The target is archaeal elongation factor 1-beta: MAEVIVTFKIMPSSVDDDLTAIEKQAVEQLAKHGRVEGVEQQPLAFGLKSLILYAVFDEQIGNKVDDFADELKSIDGVETCEVEDVRRAIDLD

The starting binder is a nanobody of 114 residues: QVQLVESGGGLVQVGGSLRLSCVVSGSIFRFSIIGWYRQAPGKRREMVADIKANGNTEYAGSVKGRFTISRDNAKKTSYLQMNNVKPEDTGVYYCRLDLVREYWGQGTQVTVSS

Backbone model:
């Protein structure tokens, strides 16, 4: 079965935003479309952290990942959400 | 958070066997390349074995035929079976996870004694 692995990178609006709450909402949103297989908070500078989500979708849904990023950007406290990487499972074999 | 935890290191006699484990959490495991590296005192960290998502393996020439790398995707774990160990196998063994980002464990010490 062909699957795509998508890495989303979320930048919060400020160091004061609740990354745990943002993470929970982001996981819930992506779960509507696929599976979240990993989450990481990545320190940047001056106490600011980005949120990295690794998600897996069916290949047919993969052309909508930019729409999924837009959904994530609409979460309170999210400044940006970018699709950092997209890989097909077949390309990894 | 992404974490790699190696275990199974210790003291082993020349010719003996040892099995190392690397448990991964907080990141996607199934599609990642998993590697084992080692570093002896005063030497560069060197590749020992890799296993790709499709199960294909690669070994350093110095360990081929003696070591076996494997993965269990359900447990998010990689194993390094070390057989017929030699003094030159002594060192700190590190697990490496690589897909989009590269992650390393803290290492586990293997000491081969005569």
């Amino acid at each position: 079965m062909a699957e795509v692995i998508v890495t989303f990178k979320i930048m919060p609006s400020s160091v004061d935003d609740d990354l745990t709450a943002i993470e929970k909402q982001a996981v819930e949103q992506l779960a509507k479309h696929g599976r979240v297989e990993g989450v990481e908070q990545q320190p940047l500078a001056f106490g600011l952290k980005s949120l990295i989500l690794y998600a897996v979708f069916d290949e047919q849904i993969g052309n909508k990942v930019d729409d999924f990023a837009d959904e994530l950007k609409s979460i309170d406290g999210v400044e940006t959400c970018e699709v950092e990487d997209v890989r097909r499972a077949i390309d990894l074999d | 958070q992404v974490q790699l935890v190696e275990s199974g290191g210790g003291l082993v006699q020349v010719g003996g066997s040892l099995r190392l484990s690397c448990v991964v959490s907080g990141s996607i495991f199934r599609f990642s390349i998993i590697g084992w590296y080692r570093q002896a005192p005063g030497k560069r960290r060197e590749m020992v074995a890799d296993i790709k998502a499709n199960g294909n393996t690669e070994y350093a020439g110095s360990v081929k035929g003696r070591f076996t790398i494997s993965r269990d995707n359900a447990k998010k774990t990689s194993y390094l079976q070390m057989n017929n160990v030699k003094p030159e196998d002594t060192g700190v063994y590190y697990c490496r996870l690589d897909l989009v980002r590269e992650y390393w464990g803290q290492g586990t010490q293997v000491t081969v004694s005569s």

The site lies across the target's β-sheet and an adjoining helical segment. It has a hydrophobic patch made of Ile5, Tyr54, Val56, Ala89 and Leu92, and many charged residues, most of them acidic. The binder meets it mainly through CDR1 and CDR3. Residues are numbered sequentially along each chain, without an antibody scheme. All structures and outcomes here are computed predictions, not laboratory measurements.

The starting design is the first baseline. With serine 27 to arginine, leucine 99 to methionine and valine 100 to aspartate, predicted binding comes out weaker. In the baseline, binder Leu99 rests against target Arg87 and Leu92, and binder Val100 against target Asp85. The variant has no reliable pose. An aspartate beside Asp85 could be repelled, but the round does not isolate that substitution.

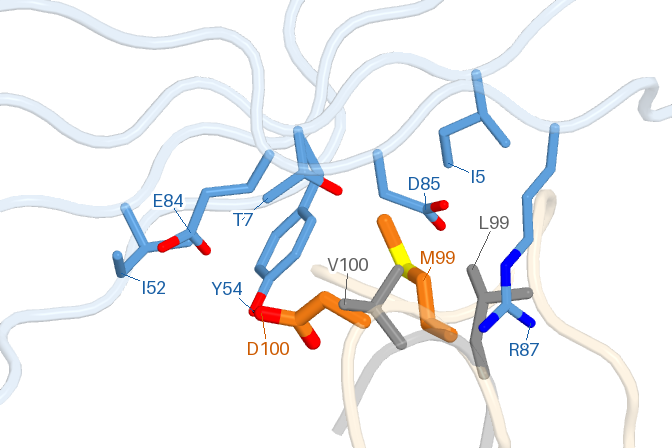
Valine 100 to aspartate and leucine 99 to methionine near target Asp85 and Arg87, with old side chains gray, new ones orange and target residues blue. Throughout, dashed lines are the polar contacts of just the one model drawn; some don't hold up in repeat predictions, and the text doesn't count them.

The next round evaluates serine 27 to aspartate, and this binder is predicted to bind more weakly than the baseline. The serine, in CDR1, only grazes target Glu37, Gly38 and Tyr54. The variant cannot be placed with confidence, possibly because it brings a negative charge to an acidic stretch.

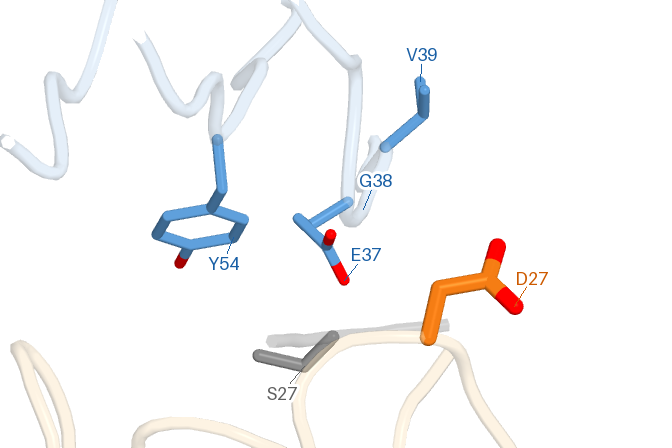
Serine 27 to aspartate beside target Glu37, Gly38, Val39 and Tyr54.

Change alanine 53 to serine and the result is a decline in modelled binding. This CDR2 alanine has no steady contact with the target and the variant's pose is uncertain, so the contacts do not explain the loss.

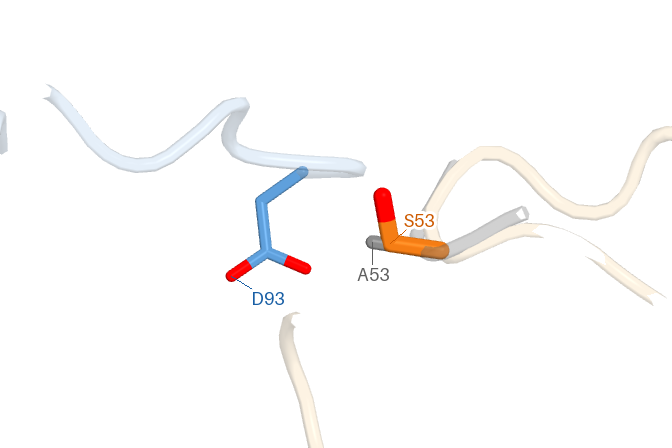
Alanine 53 to serine near target Asp93.

Arginine 101 to glutamine gives a binder expected to be looser than the baseline. From CDR3, the arginine forms a salt bridge with target Glu84, hydrogen-bonds to Gln42 and lies against Ile52. No dependable pose emerges for glutamine. Losing the salt bridge probably costs more than is saved by removing a positive charge near target Lys9.

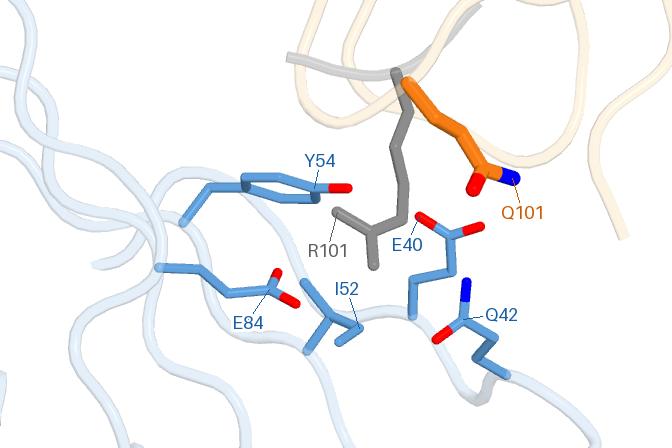
Arginine 101 to glutamine among target Gln42, Ile52 and Glu84.

For predicted binding, combining arginine 30 to histidine, asparagine 54 to lysine and tyrosine 103 to arginine is harmful. In the baseline, binder Arg30 pairs with target Glu3, binder Asn54 touches target Asp93, and binder Tyr103 hydrogen-bonds to target Glu40 and Tyr54. All three loops change and the pose is unresolved, so no single substitution can be blamed.

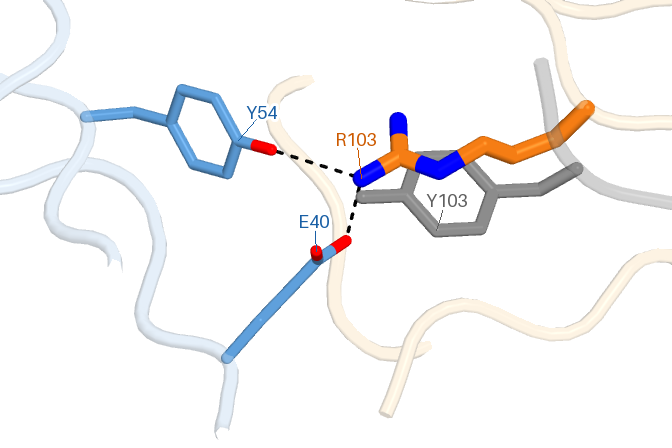
Tyrosine 103 to arginine beside target Glu40 and Tyr54.

With glycine 26 to leucine, the binder ranks below the baseline in predicted affinity. This CDR1 glycine just brushes target Gly38 and Val39, and the variant finds no clear placement. The loop may need glycine's backbone freedom or lack room for leucine.

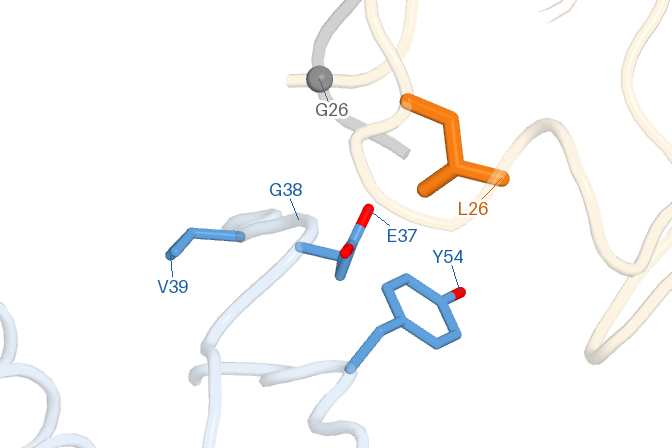
Glycine 26 to leucine, laid onto the earlier pose, near target Gly38 and Val39.

With arginine 30 to glutamine, computed binding comes out weaker. The CDR1 arginine has mixed surroundings, forming a salt bridge with target Glu3 while sitting near the like charge of target Arg35. Glutamine would remove both attraction and repulsion, and without a trustworthy pose the cause of the loss stays open.

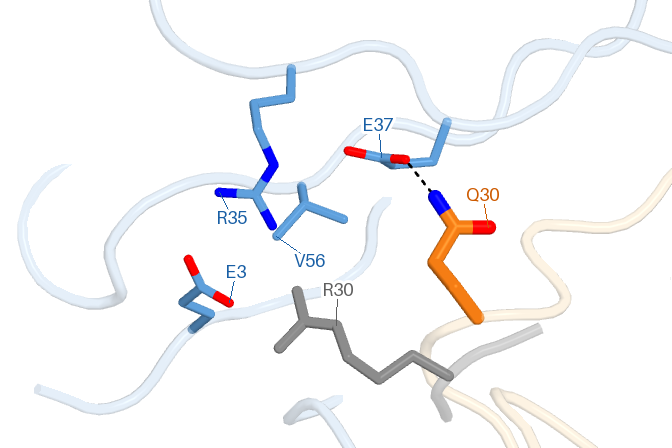
Arginine 30 to glutamine among target Glu3, Arg35 and Glu37.

A combined round evaluates serine 27 to phenylalanine, arginine 101 to valine and tyrosine 103 to asparagine, and this binder is modelled as binding more weakly. Its placement is uncertain. Valine cannot keep the salt bridge to target Glu84, asparagine may fall short of target Glu40, and phenylalanine adds bulk where serine made only light contact. Any of these could contribute.

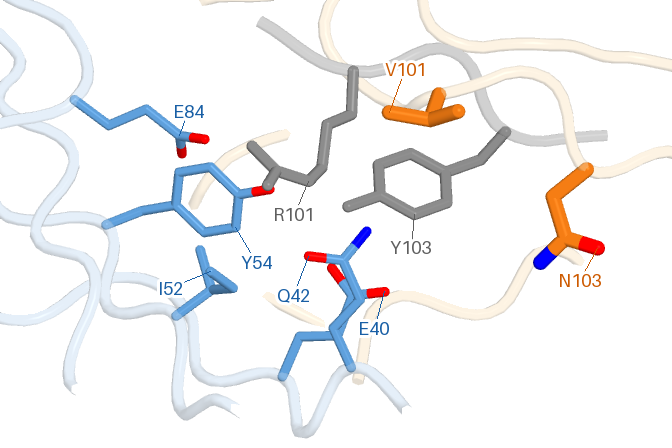
Arginine 101 to valine and tyrosine 103 to asparagine, laid onto the earlier pose, near target Glu40, Gln42 and Glu84.

Introduce isoleucine 34 to leucine, alanine 53 to arginine and leucine 99 to tyrosine, and predicted binding improves. Binder Tyr99 keeps leucine's packing against target Arg87 and Leu92 and extends it to Ile5 and Tyr54, though the backbone hydrogen bond to Arg87 drops out. Binder Arg53 reaches the backbone of target Ala89 with a hydrogen bond, and binder Gln1 gains a backbone bond to target Val39. Position 34 makes no steady contact before or after. Fuller coverage of the hydrophobic patch and the longer reach of CDR2 are both plausible causes. All three substitutions enter the baseline.

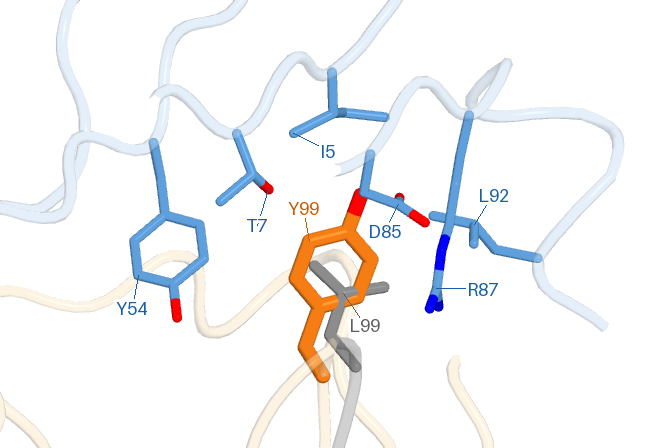
Leucine 99 to tyrosine among target Ile5, Tyr54, Arg87 and Leu92.

Tyrosine 103 to phenylalanine yields a binder predicted to be looser than this new baseline. The ring remains, but the hydroxyl goes from a residue that hydrogen-bonds to target Glu40 and Tyr54, and the pose becomes unreliable. Ring packing alone appears insufficient here.

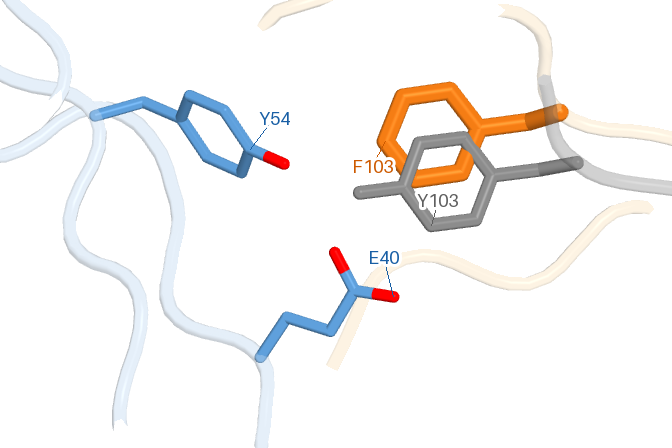
Tyrosine 103 to phenylalanine beside target Glu40 and Tyr54.

For modelled binding, arginine 30 to leucine is highly beneficial. Leucine gives up salt bridges to target Glu3 and Glu37 and only skims Glu37, but it also takes a positive charge away from target Arg35. Elsewhere, binder Val2 and Ser27 engage target Glu40 as binder Gln1 loses contacts along that strand, and binder Tyr99 gains the backbone hydrogen bond to target Arg87. Charge relief is an incomplete explanation, since glutamine fares worse than arginine on the starting design. The rearranged contacts or the changed background may matter too. Leu30 is carried forward.

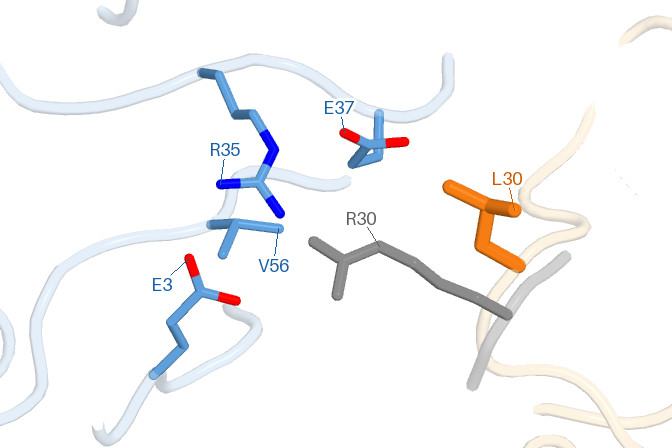
Arginine 30 to leucine among target Glu3, Arg35 and Glu37.

With tyrosine 103 to lysine, the binder is predicted to rank far below the baseline. Lysine still lies against target Glu40 and trades the hydrogen bond for a salt bridge. The binder's N-terminus gains contacts, but its Ser27, Ile28 and Arg53 lose theirs with target Glu40, Glu37 and Ala89, respectively. A matched charge seems a poor substitute for tyrosine's fit.

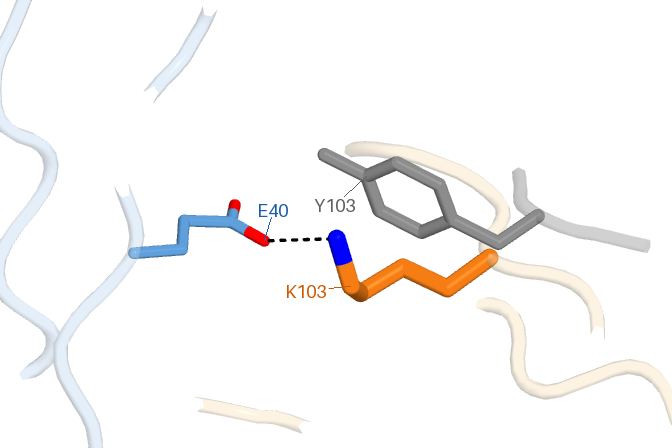
Tyrosine 103 to lysine beside target Glu40.

With phenylalanine 31 to proline, predicted binding comes out far weaker. The CDR1 ring covers target Ile5, Val56 and Leu92, whereas proline holds no steady contact. The binder shifts, its Val2 and Ser27 let go of target Glu40, and its Arg53 ends up near the like charge of target Arg35. Lost hydrophobic packing is the probable cause, perhaps compounded by proline's rigid backbone.

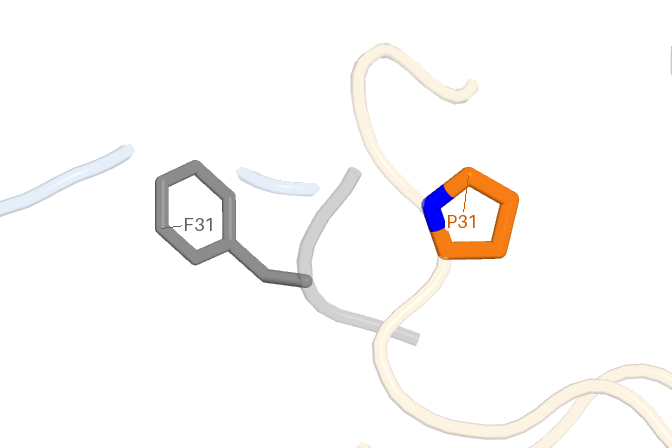
Phenylalanine 31 to proline, with the old binder laid onto the new pose and no target residue near enough to draw.

Another round evaluates tyrosine 99 to phenylalanine, and this binder is expected to bind far more weakly. The ring still meets target Ile5, Tyr54, Arg87 and Leu92, but the backbone hydrogen bond to Arg87 is lost. Binder Ser27 also switches from target Glu40 to Glu37. The hydroxyl may help set the binder's position, although the contacts do not fully account for so large a drop.

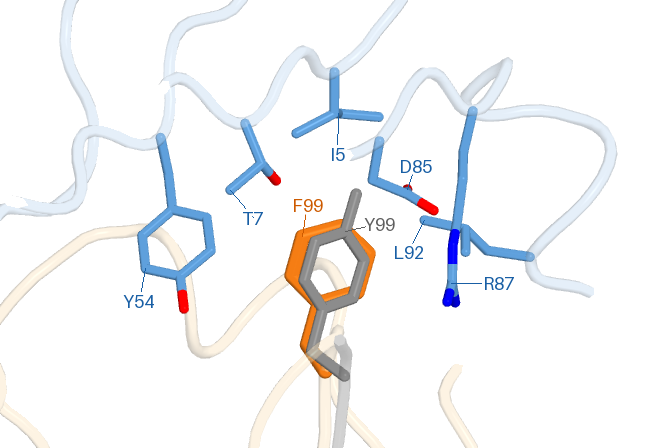
Tyrosine 99 to phenylalanine among target Ile5, Tyr54, Arg87 and Leu92.

Change isoleucine 28 to aspartate and computed binding declines steeply. This CDR1 isoleucine sits against target Glu37 and Tyr54, and the variant has no credible pose. Aspartate presumably sacrifices nonpolar packing while setting one carboxylate against another.

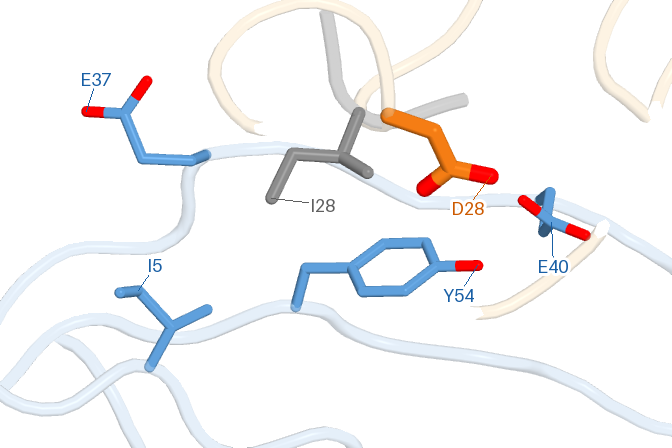
Isoleucine 28 to aspartate, laid onto the earlier pose, near target Ile5, Glu37 and Tyr54.

Phenylalanine 31 to methionine leaves a binder modelled as far looser than the baseline. Methionine is hydrophobic, yet no firm pose shows it taking over the contacts with target Ile5, Val56 and Leu92. The patch seems to prefer a broad, rigid ring to a flexible chain.

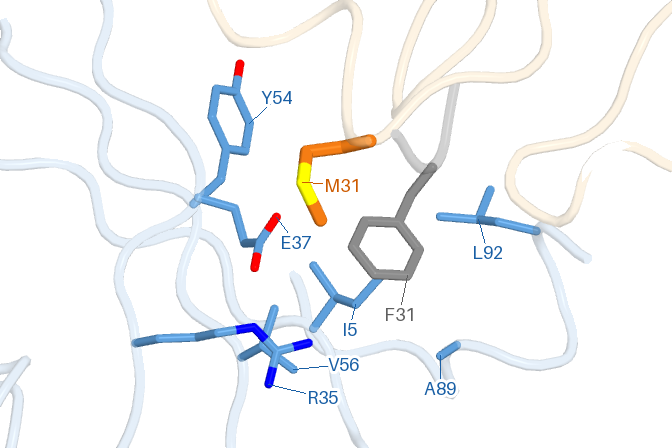
Phenylalanine 31 to methionine near target Ile5, Val56 and Leu92.

For predicted binding, leucine 30 to serine is beneficial. Both side chains make only glancing contact with target Glu37, but the binder's neighboring Phe31 now packs against that glutamate too. A small polar residue may give the ring room to settle, which would also fit the poor result with the longer glutamine. Ser30 joins the baseline.

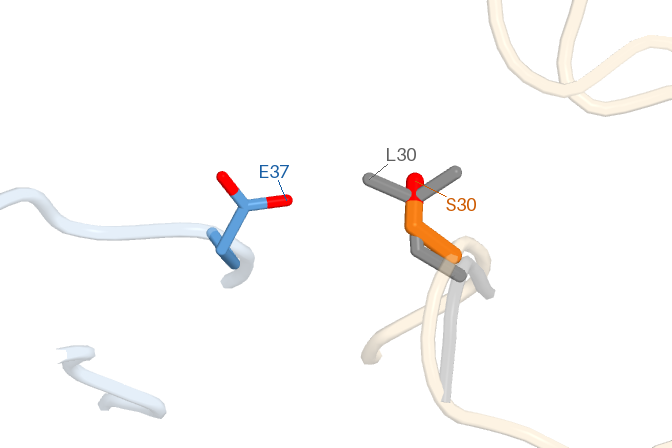
Leucine 30 to serine beside target Glu37.

With phenylalanine 31 to tyrosine, serine 32 to alanine and asparagine 56 to serine, the binder ranks below the baseline in computed affinity. Binder Tyr31 retains the ring's packing and adds hydrogen bonds to target Glu3 and Arg35, while positions 32 and 56 still have no steady contact. Binder Asn54 gains a backbone hydrogen bond to target Asp93. However, binder Ser27 and Tyr99 lose their hydrogen bonds to target Glu40 and Arg87, which may outweigh the gains.

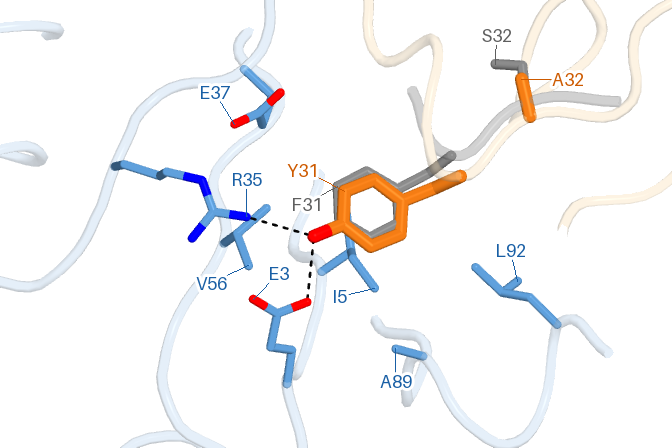
Phenylalanine 31 to tyrosine and serine 32 to alanine near target Glu3, Arg35, Val56 and Leu92.

With phenylalanine 31 to tyrosine alone, predicted binding comes out far weaker. Phenylalanine fits against target Ile5, Glu37, Val56 and Leu92, while the tyrosine variant cannot be positioned reliably. The hydroxyl may be hard to accommodate, and the milder loss in the previous round suggests that the accompanying substitutions partly offset its cost.

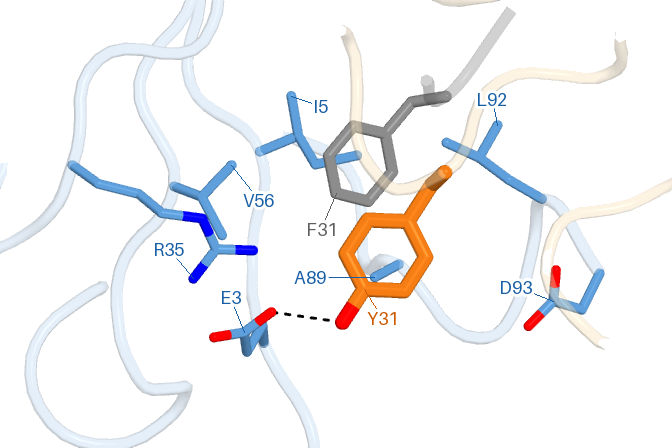
Phenylalanine 31 to tyrosine near target Glu3, Ile5, Val56 and Leu92.

The best design overall carries Ser30, Leu34, Arg53 and Tyr99, and is predicted to bind far more strongly than the start, with a confidently modelled interface: QVQLVESGGGLVQVGGSLRLSCVVSGSIFSFSILGWYRQAPGKRREMVADIKRNGNTEYAGSVKGRFTISRDNAKKTSYLQMNNVKPEDTGVYYCRLDYVREYWGQGTQVTVSS

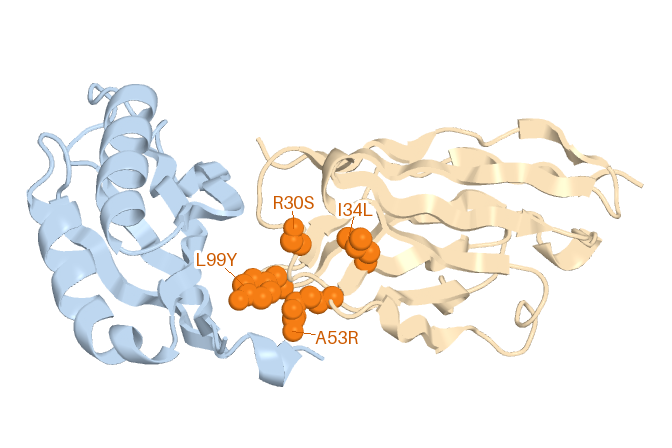
The final complex, with the target pale blue, the binder pale orange and side chains that differ from the start shown as orange spheres.

The predictions favor a binder that covers the target's hydrophobic patch with phenylalanine at 31 and tyrosine at 99, supported by a nonpolar Ile28. Among the acidic residues, they favor binder Tyr103 hydrogen-bonded to target Glu40 and binder Arg101 paired with target Glu84. Binder Arg53 ends up against target Ala89 and Leu92 with a salt bridge to Asp93, although its own contribution is never isolated. Elsewhere in CDR1, small residues do best among those tried: glycine at 26, serine at 27, which hydrogen-bonds to target Val39 and Glu40, and serine at 30.

The predictions disfavor aspartate at binder positions 27 and 28, near target Glu37, and any exchange between phenylalanine and tyrosine at 31, 99 or 103. They also caution against choosing a side chain for a single salt bridge or hydrogen bond, since a local gain can come with losses across the rest of this interface.